Side-chain changes in a minibinder against an Arthrobacter PIN domain protein

The target was a predicted nucleic acid-binding protein from Arthrobacter containing a PIN domain: MNIMDSDVLLAMIGSENGEIEEWVKQLSGKPHTSALAVAEVYAAIRRAPDTLFREARYRALQGALDGILHRRVLPFDQNAARELASLALTPHPDGGTFALATLIPSATARVLGMKIATARPEDFFGIDVELEVLTLGS

The starting design was a 76-residue minibinder: HSKGKHTKKELKELRKLKAKLTKKVEDNALEWAKDLGKLQKNGFDEKVYKDLQKAPRSAEKNIAEFHATAREEAKN

Computed backbone of the complex, before any changes:
């Protein structure tokens, strides 16, 4: 089972040929996402200047939520919050801090025993979590 | 003092600060969970999302302060 972070979700709804959706279907288990990932995609769509583009992406997002995701938007409960706090206080390999957008899917994945589907695997270096890596072409 | 080494009292104060920062990060995560719950229950709401963005910034500050304190403690 996997959790699609916002970069994979955004790439999937923007894909014209279904390439990203086919990649997601090949992952083992049912795809999930999080409320944060959905909110980040909404925010990204709202920043686009073209109204027709925004409407098309909003429809694509609803189609993905209803379709391949089957409305599997994972909750962030008290167990995930405690795991997030524990992960946040783990030493970062570069001496910095992890972004909360990284910590939330990581905490959820660890509590539920899931992998994270991401196009930015480097954001997760130093966290003990399994990844399914999407390589985005140029 | 002058070389960056810490006395027993200074180490105790650093550990107390780490514990305080740990509690702040836990509280940030619980507030975050409440806002995420609103988005999940009610769908996207821009006001809730903006409030959620404030919570991540506060938590990032507390996390950064924890790591700075931990690095200072480790100099011993």
């Amino acid at each position: 089972m996997n959790i699609m972070d916002s970069d994979v979700l955004l790439a999937m709804i923007g894909s014209e040929n279904g390439e990203i959706e086919e990649w997601v279907k090949q992952l083992s288990g049912k795809p999930h996402t999080s409320a944060l990932a959905v909110a980040e995609v909404y925010a990204a769509i709202r920043r686009a200047p073209d109204t027709l583009f925004r409407e098309a992406r909003y429809r694509a997002l609803q189609g993905a939520l209803d379709g391949i995701l089957h409305r599997r938007v994972l909750p962030f409960d008290q167990n995930a919050a405690r795991e997030l706090a524990s992960l946040a206080l783990t030493p970062h390999p570069d001496g910095g801090t992890f972004a909360l957008a990284t910590l939330i899917p990581s905490a959820t994945a660890r509590v539920l025993g899931m992998k994270i589907a991401t196009a930015r695997p480097e954001d997760f270096f130093g966290i003990d979590v399994e990844l399914e890596v999407l390589t985005l072409g140029s | 003092h002058s070389k960056g080494k810490h006395t027993k009292k200074e180490l105790k104060e650093l550990r107390k600060l780490k514990a305080k920062l740990t509690k702040k990060v836990e509280d940030n995560a619980l507030e975050w969970a409440k806002d995420l719950g609103k988005l999940q229950k009610n769908g996207f709401d821009e006001k809730v999302y903006k409030d959620l963005q404030k919570a991540p910034r506060s938590a990032e500050k507390n996390i950064a302060e924890f790591h700075a304190t931990a690095r200072e403690e480790a100099k011993n």

The site was largely helical and nonpolar. Along the binder's first helix, Thr22, Val25, Glu26, Ala29 and Leu30 covered the target's Leu89, Ala85, Ala81 and Gln78, while the binder's Trp32, Ala33 and Leu36 met a patch that included target Leu36, Phe76, Leu100 and Ile104. The binder's connecting loop and the start of its second helix faced target residues Ala39 to Arg46, and that helix then ran back toward target Leu89.

All structures and outcomes were computed rather than measured, with each effect judged by comparing predicted interfaces. Each round started from the best design so far, called the reference.

In round 1, the Tyr49→Ala/His67→Gln mutant was predicted to bind less avidly than the reference. The binder's Tyr49 had lain against target Ala39 and Ala43, and its His67 had touched target Leu89 and hydrogen-bonded to the backbone of Ala88. The mutant could not be placed reliably, and the loss of either ring may have been responsible.

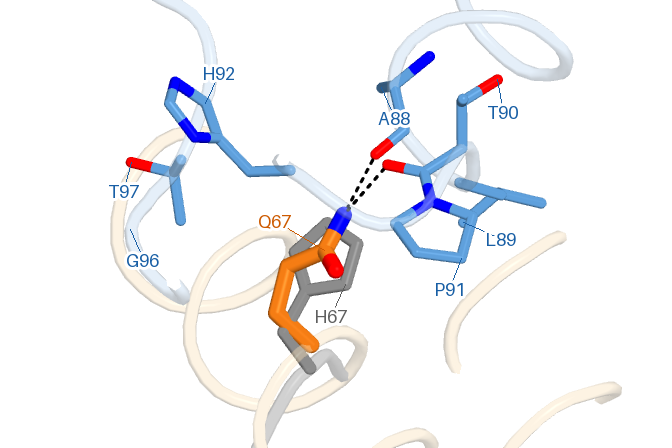
His67→Gln is shown near target Ala88, Leu89 and Pro91, with the old side chain gray, the new one orange and target residues blue. The close-ups each come from a single predicted structure, whose polar contacts are dashed; only those that persist from model to model count as bonds in the text.

Ala59→Met, in round 2, was expected to improve binding. Alanine at this second-helix position had made no consistent contact, whereas methionine reached target Leu84 and Leu100. Its long, flexible side chain probably filled nonpolar space that a methyl group left empty. This variant became the reference.

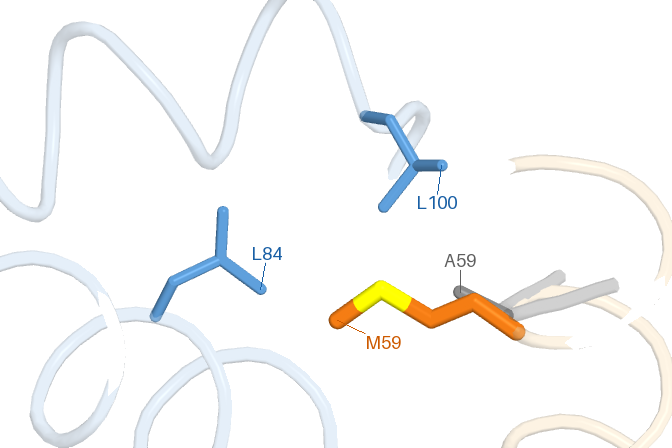
Ala59→Met is shown with target Leu84 and Leu100.

Under Glu26→Val/Ala29→Tyr, in round 3, predicted binding was severely impaired. The original first-helix residues had faced target Ala85 and Ala81, respectively, and the variant had no dependable docked position. Facing alanines let helices approach closely, so a tyrosine may have been too bulky, although its effect was not separated from the valine's.

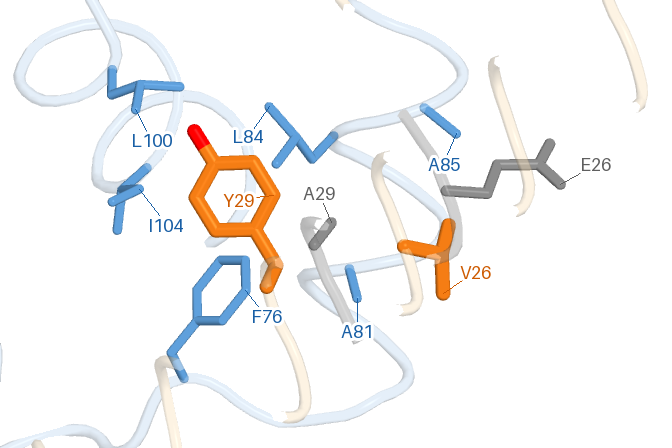
Glu26→Val/Ala29→Tyr is shown with target Phe76, Ala81, Leu84 and Ala85.

Round 4 changed the binder's first helix by Leu36→Thr, and the computed outcome was about the same. Threonine kept the contacts with target Leu36 and Phe76, presumably through its methyl group, although the binder's Phe44 lost touch with target Arg46. The smaller, partly polar residue was tolerated but was not carried forward.

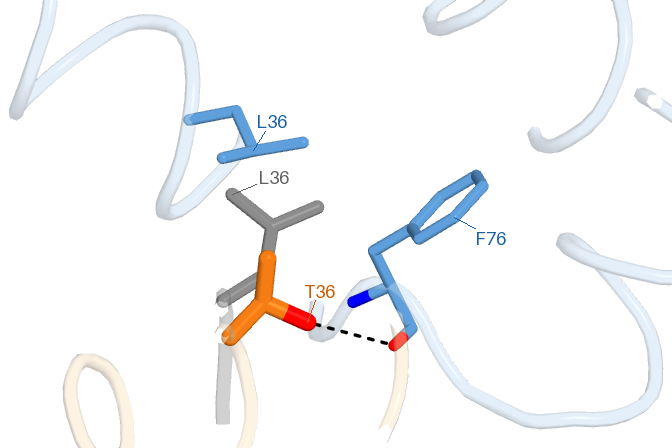
The binder's Leu36→Thr is shown beside the target's own Leu36 and Phe76.

Computationally, the binder carrying Leu30→Asn/Tyr49→Met in round 5 bound less well than the reference. Asparagine only grazed target Gln78 and Ala81, where leucine had rested, and methionine kept target Ala39 but not Ala43. The binder's Pro56 also lost target Leu100. Thinner nonpolar coverage was a plausible cause, with neither change singled out.

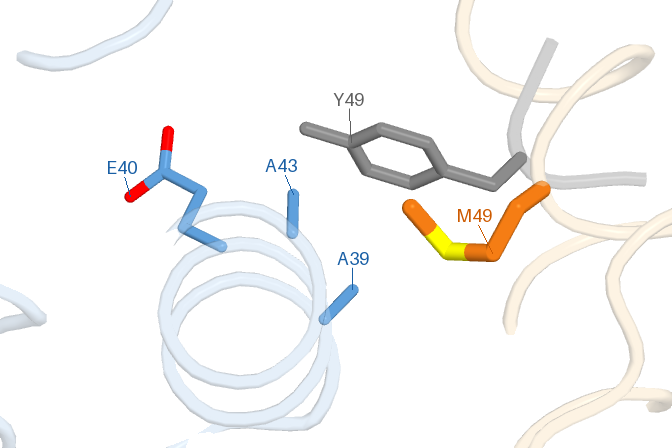
Tyr49→Met is shown with target Ala39, Glu40 and Ala43.

The Ala33→Phe/Phe44→Leu mutant of round 6 was predicted to bind far less avidly. In the reference, binder Ala33 sat against target Phe76, and the loop residue Phe44 lay against target Tyr42 and Arg46. No trustworthy complex emerged, so crowding at the first position and loss of aromatic surface at the second both remained possible explanations.

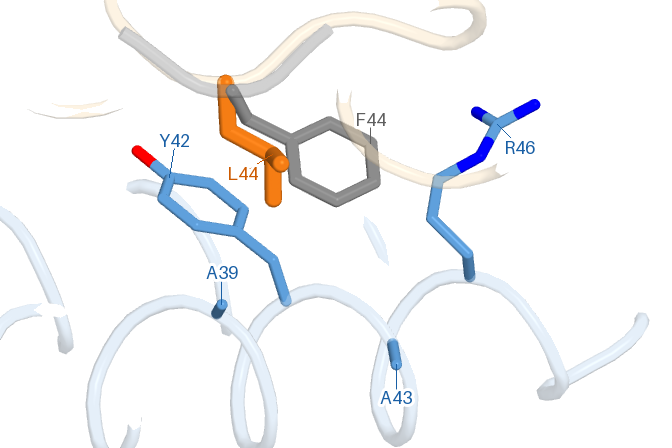
Phe44→Leu is shown with target Ala39, Tyr42, Ala43 and Arg46.

In round 7, Thr22→Ser/Glu26→Ser was expected to weaken binding. The binder's Thr22 had leaned on target Leu89 and its Glu26 on target Ala85, and the serines scarcely reached either. Polar residues also pack through their carbon atoms, and trimming these probably removed useful surface.

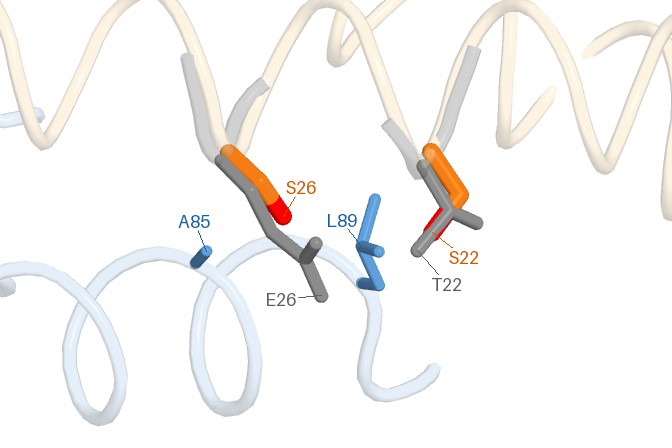
Thr22→Ser/Glu26→Ser is shown with target Ala85 and Leu89.

Modelled binding under Phe66→Leu, in round 8, was impaired. This second-helix phenylalanine had covered target Leu89, and with leucine the binder's placement became uncertain. Since the change came alone, it suggested that hydrophobicity was not enough here and that the ring's reach or breadth mattered.

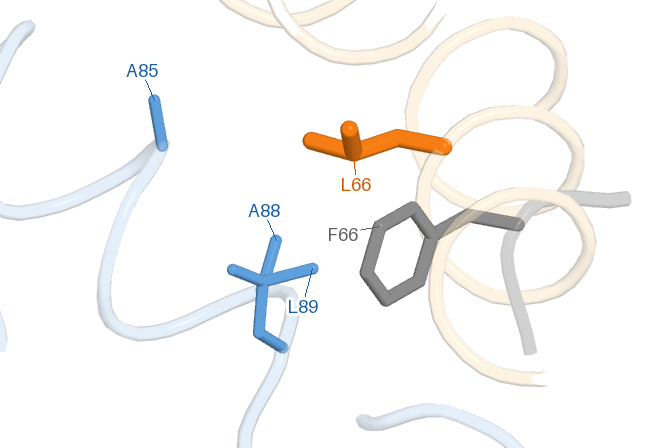
Phe66→Leu is shown with target Ala85, Ala88 and Leu89.

Round 9 introduced Val25→Phe/Phe44→Leu, and the result was a steep decline in predicted binding. The binder's Val25 had fitted against target Ala85 and Leu89, where a ring may have lacked room, and the loop again gave up its aromatic residue beside target Tyr42. Without a reliable model of the complex, the contacts could not say more.

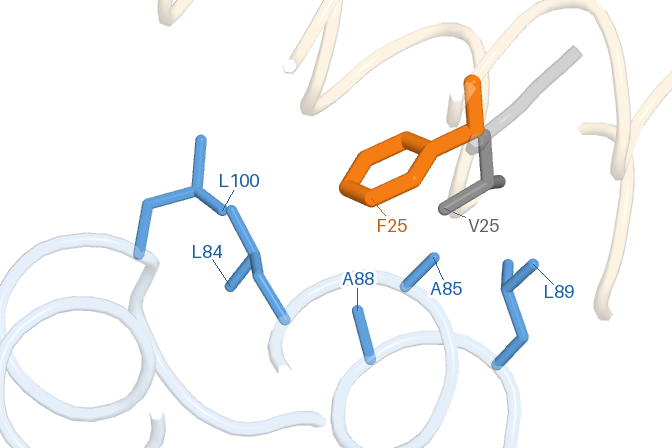
Val25→Phe is shown with target Leu84, Ala85, Ala88 and Leu89.

In the round 10 calculation, the binder carrying Gln40→His bound comparably to the reference. At the end of the first helix, histidine preserved glutamine's hydrogen bond to the backbone of target Val73 and its contact with Pro75, while exchanging packing against Ala35 for Val73. Either polar group apparently served, and the reference kept glutamine.

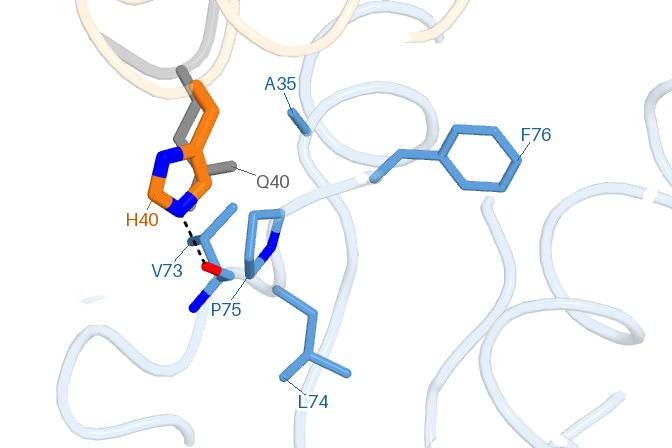
Gln40→His is shown with target Ala35, Val73 and Pro75.

In round 11, the Ala29→Val/Phe44→Val mutant was predicted to bind much less avidly, and its position on the target was unresolved. A branched side chain may have fitted poorly where alanine had met target Ala81. In the loop, valine offered much less surface than phenylalanine had given target Tyr42 and Arg46. Either could have contributed.

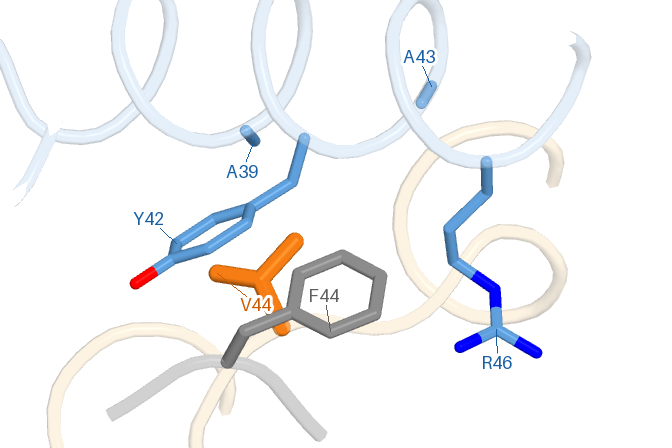
Phe44→Val is shown with target Ala39, Tyr42, Ala43 and Arg46.

Glu26→Tyr/Phe44→Ile, in round 12, was expected to weaken binding greatly. The former contacts, with target Ala85 and with Tyr42 and Arg46, could not be followed because the variant did not dock convincingly. Each aliphatic replacement of binder Phe44 had accompanied a large loss, which pointed toward a need for the ring, though a second change was always present.

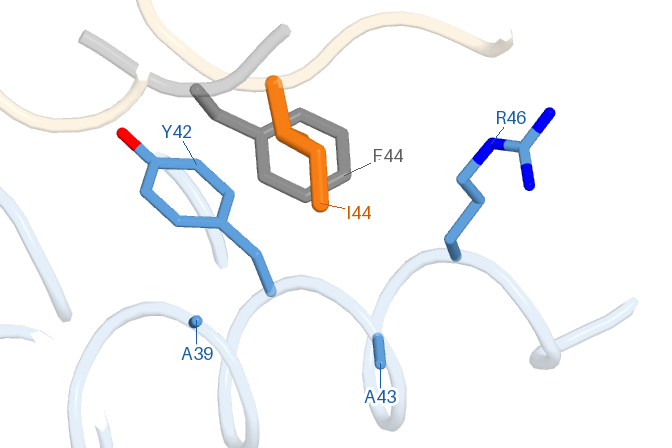
Phe44→Ile is shown with target Ala39, Tyr42, Ala43 and Arg46.

With Ala29→Phe alone, in round 13, computed binding was impaired. The ring extended beyond target Ala81 to Leu84, Ala85, Ala88 and Leu100, and binder Leu36 gained target Ala35. However, the binder's Glu26, Trp32 and Ile63 lost target Ala85, Leu100 and Thr97, respectively. The ring seemed to act as a wedge, making its own contacts at the expense of the surrounding fit.

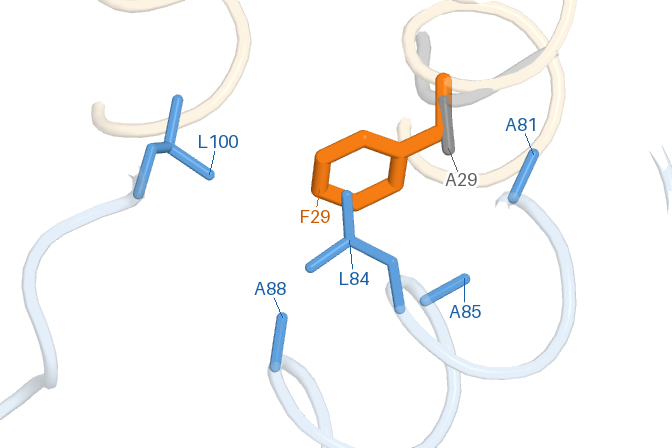
Ala29→Phe is shown with target Ala81, Leu84, Ala85, Ala88 and Leu100.

Round 14 brought Ala29→Gly/Leu39→Lys, and predicted binding fell sharply, leaving no well-defined complex. Glycine removed the methyl group facing target Ala81 and may have loosened the helix. Lysine put a charge where leucine had only brushed target Ala39. The two effects could not be separated.

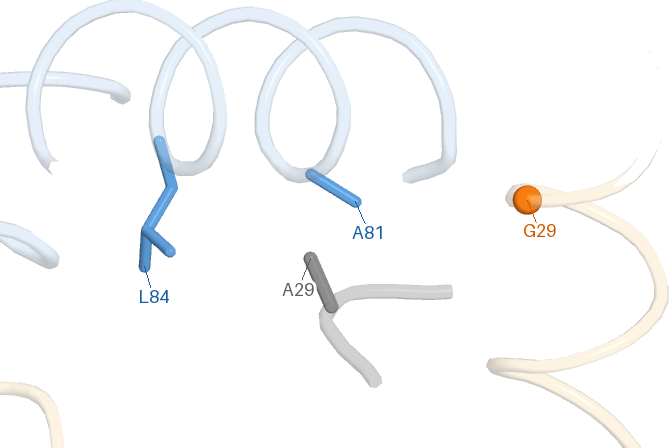
Ala29→Gly is shown with target Ala81 and Leu84, with the variant laid onto the earlier design's pose.

Computationally, the binder carrying Gln40→Lys/Glu46→Lys in round 15 bound less favorably than the reference. Neither lysine held a stable contact, so the hydrogen bond to the target's Val73 backbone and the salt bridge from binder Glu46 to target Arg46 both disappeared. A positive charge near that arginine may also have been repelled.

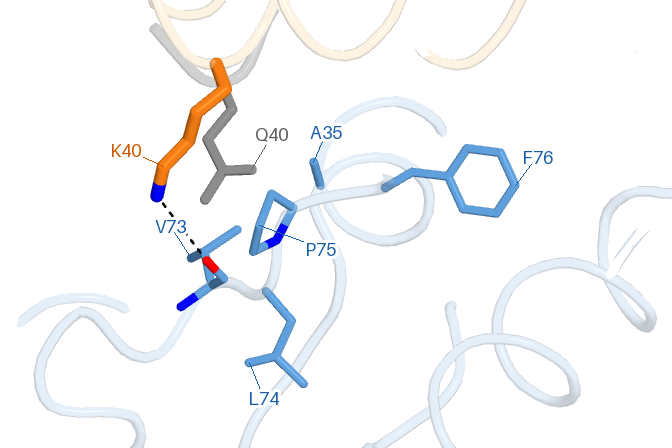
Gln40→Lys is shown with target Ala35, Val73 and Pro75.

The Pro56→Met/Ile63→Ala mutant of round 16 was predicted to bind far more avidly, and it became the reference. Methionine retained target Leu100, while alanine retained target Ala88 and let go of Thr97. Elsewhere, binder Trp32 exchanged target Leu100 for Phe76, binder Leu36 gained target Ala35, and binder His67 gained target Pro91. Removing a proline may have regularized the second helix, and the smaller alanine may have let it settle closer, but the gain belonged to the pair.

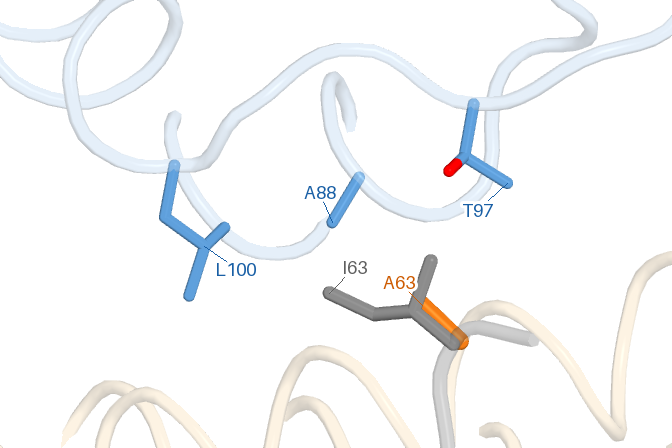
Ile63→Ala is shown with target Ala88, Thr97 and Leu100.

In round 17, Trp32→Ile/Phe66→Trp was expected to improve binding, and both changes were carried forward. Isoleucine kept target Phe76 but gave up Leu36 and Ile104, while the new tryptophan stayed on target Leu89. Binder Met56 now reached target Ile104, and binder Glu60 hydrogen-bonded to the backbone of target Leu100, although the binder's Glu26 and Leu30 lost target Ala85 and Gln78. Redistributing the bulk may have seated the second helix better.

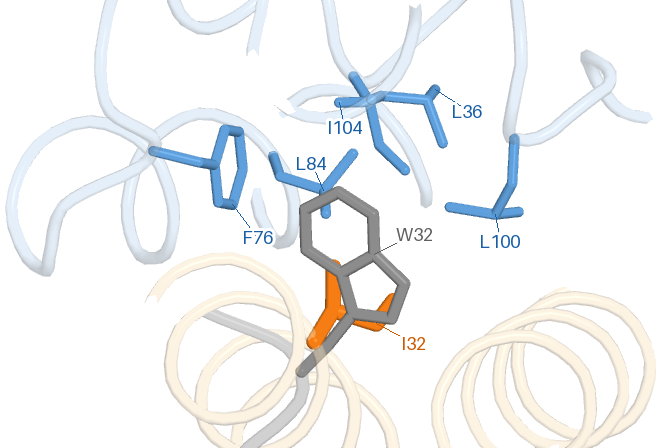
Trp32→Ile is shown with target Leu36, Phe76 and Ile104.

Under Val25→Lys/Leu36→Phe, in round 18, modelled binding was badly impaired. Both larger residues kept the old contacts, with lysine adding target Ala88 and phenylalanine adding target Ile104. Yet binder Thr22 lost target Leu89, binder Ala29 lost target Leu84, and binder Gln40 lost its hydrogen bond to target Val73. A charge against nonpolar surface, excess bulk, or both may have disturbed the fit.

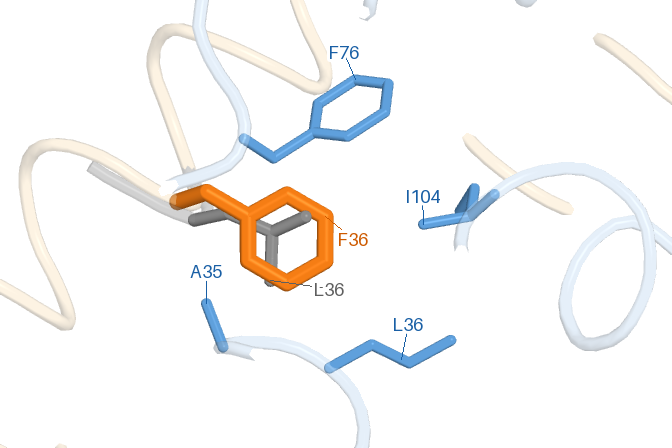
The binder's Leu36→Phe is shown with target Ala35, Leu36, Phe76 and Ile104.

The best design overall was that of round 17, which carried Trp32→Ile/Pro56→Met/Ala59→Met/Ile63→Ala/Phe66→Trp, had a confidently modelled interface and ranked far above the start: HSKGKHTKKELKELRKLKAKLTKKVEDNALEIAKDLGKLQKNGFDEKVYKDLQKAMRSMEKNAAEWHATAREEAKN

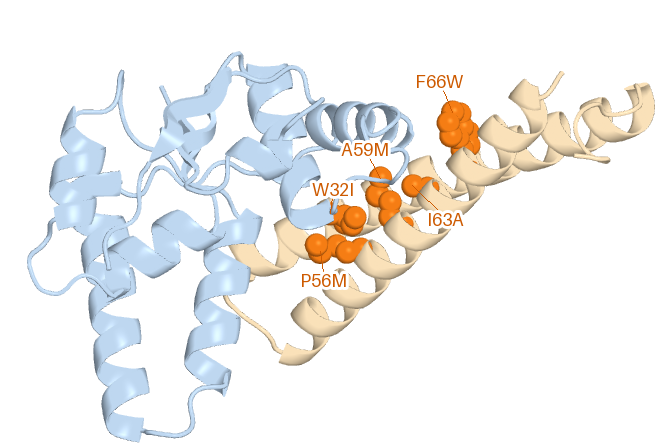
The whole final complex is shown with the target pale blue, the binder pale orange and the side chains that differ from the start as orange spheres.

For this target, the predictions favored nonpolar side chains sized to the available space. On the binder's second helix, that meant methionine at 59 against target Leu84 and Leu100, methionine at 56 together with alanine at 63, and an aromatic residue at 66 over target Leu89, best as tryptophan paired with isoleucine at 32. On the first helix, they favored alanine at 29 opposite target Ala81 and a moderately sized residue at 36 beside target Phe76. Support for keeping binder Thr22, Val25, Glu26, Leu30, Ala33, Phe44 and Tyr49 came only from paired changes.

Around this core, the favored design kept glutamine at 40 bonded to the target backbone, with histidine an acceptable substitute, along with backbone hydrogen bonds from binder Glu60, His67 and Arg71 and an acid at 46 facing target Arg46 and Arg47. The predictions argued against bulk at 29 and, less directly, against lysines along the interface or the loss of the loop's aromatic ring. Extra contacts from a larger side chain were no advantage in themselves when the neighboring fit suffered.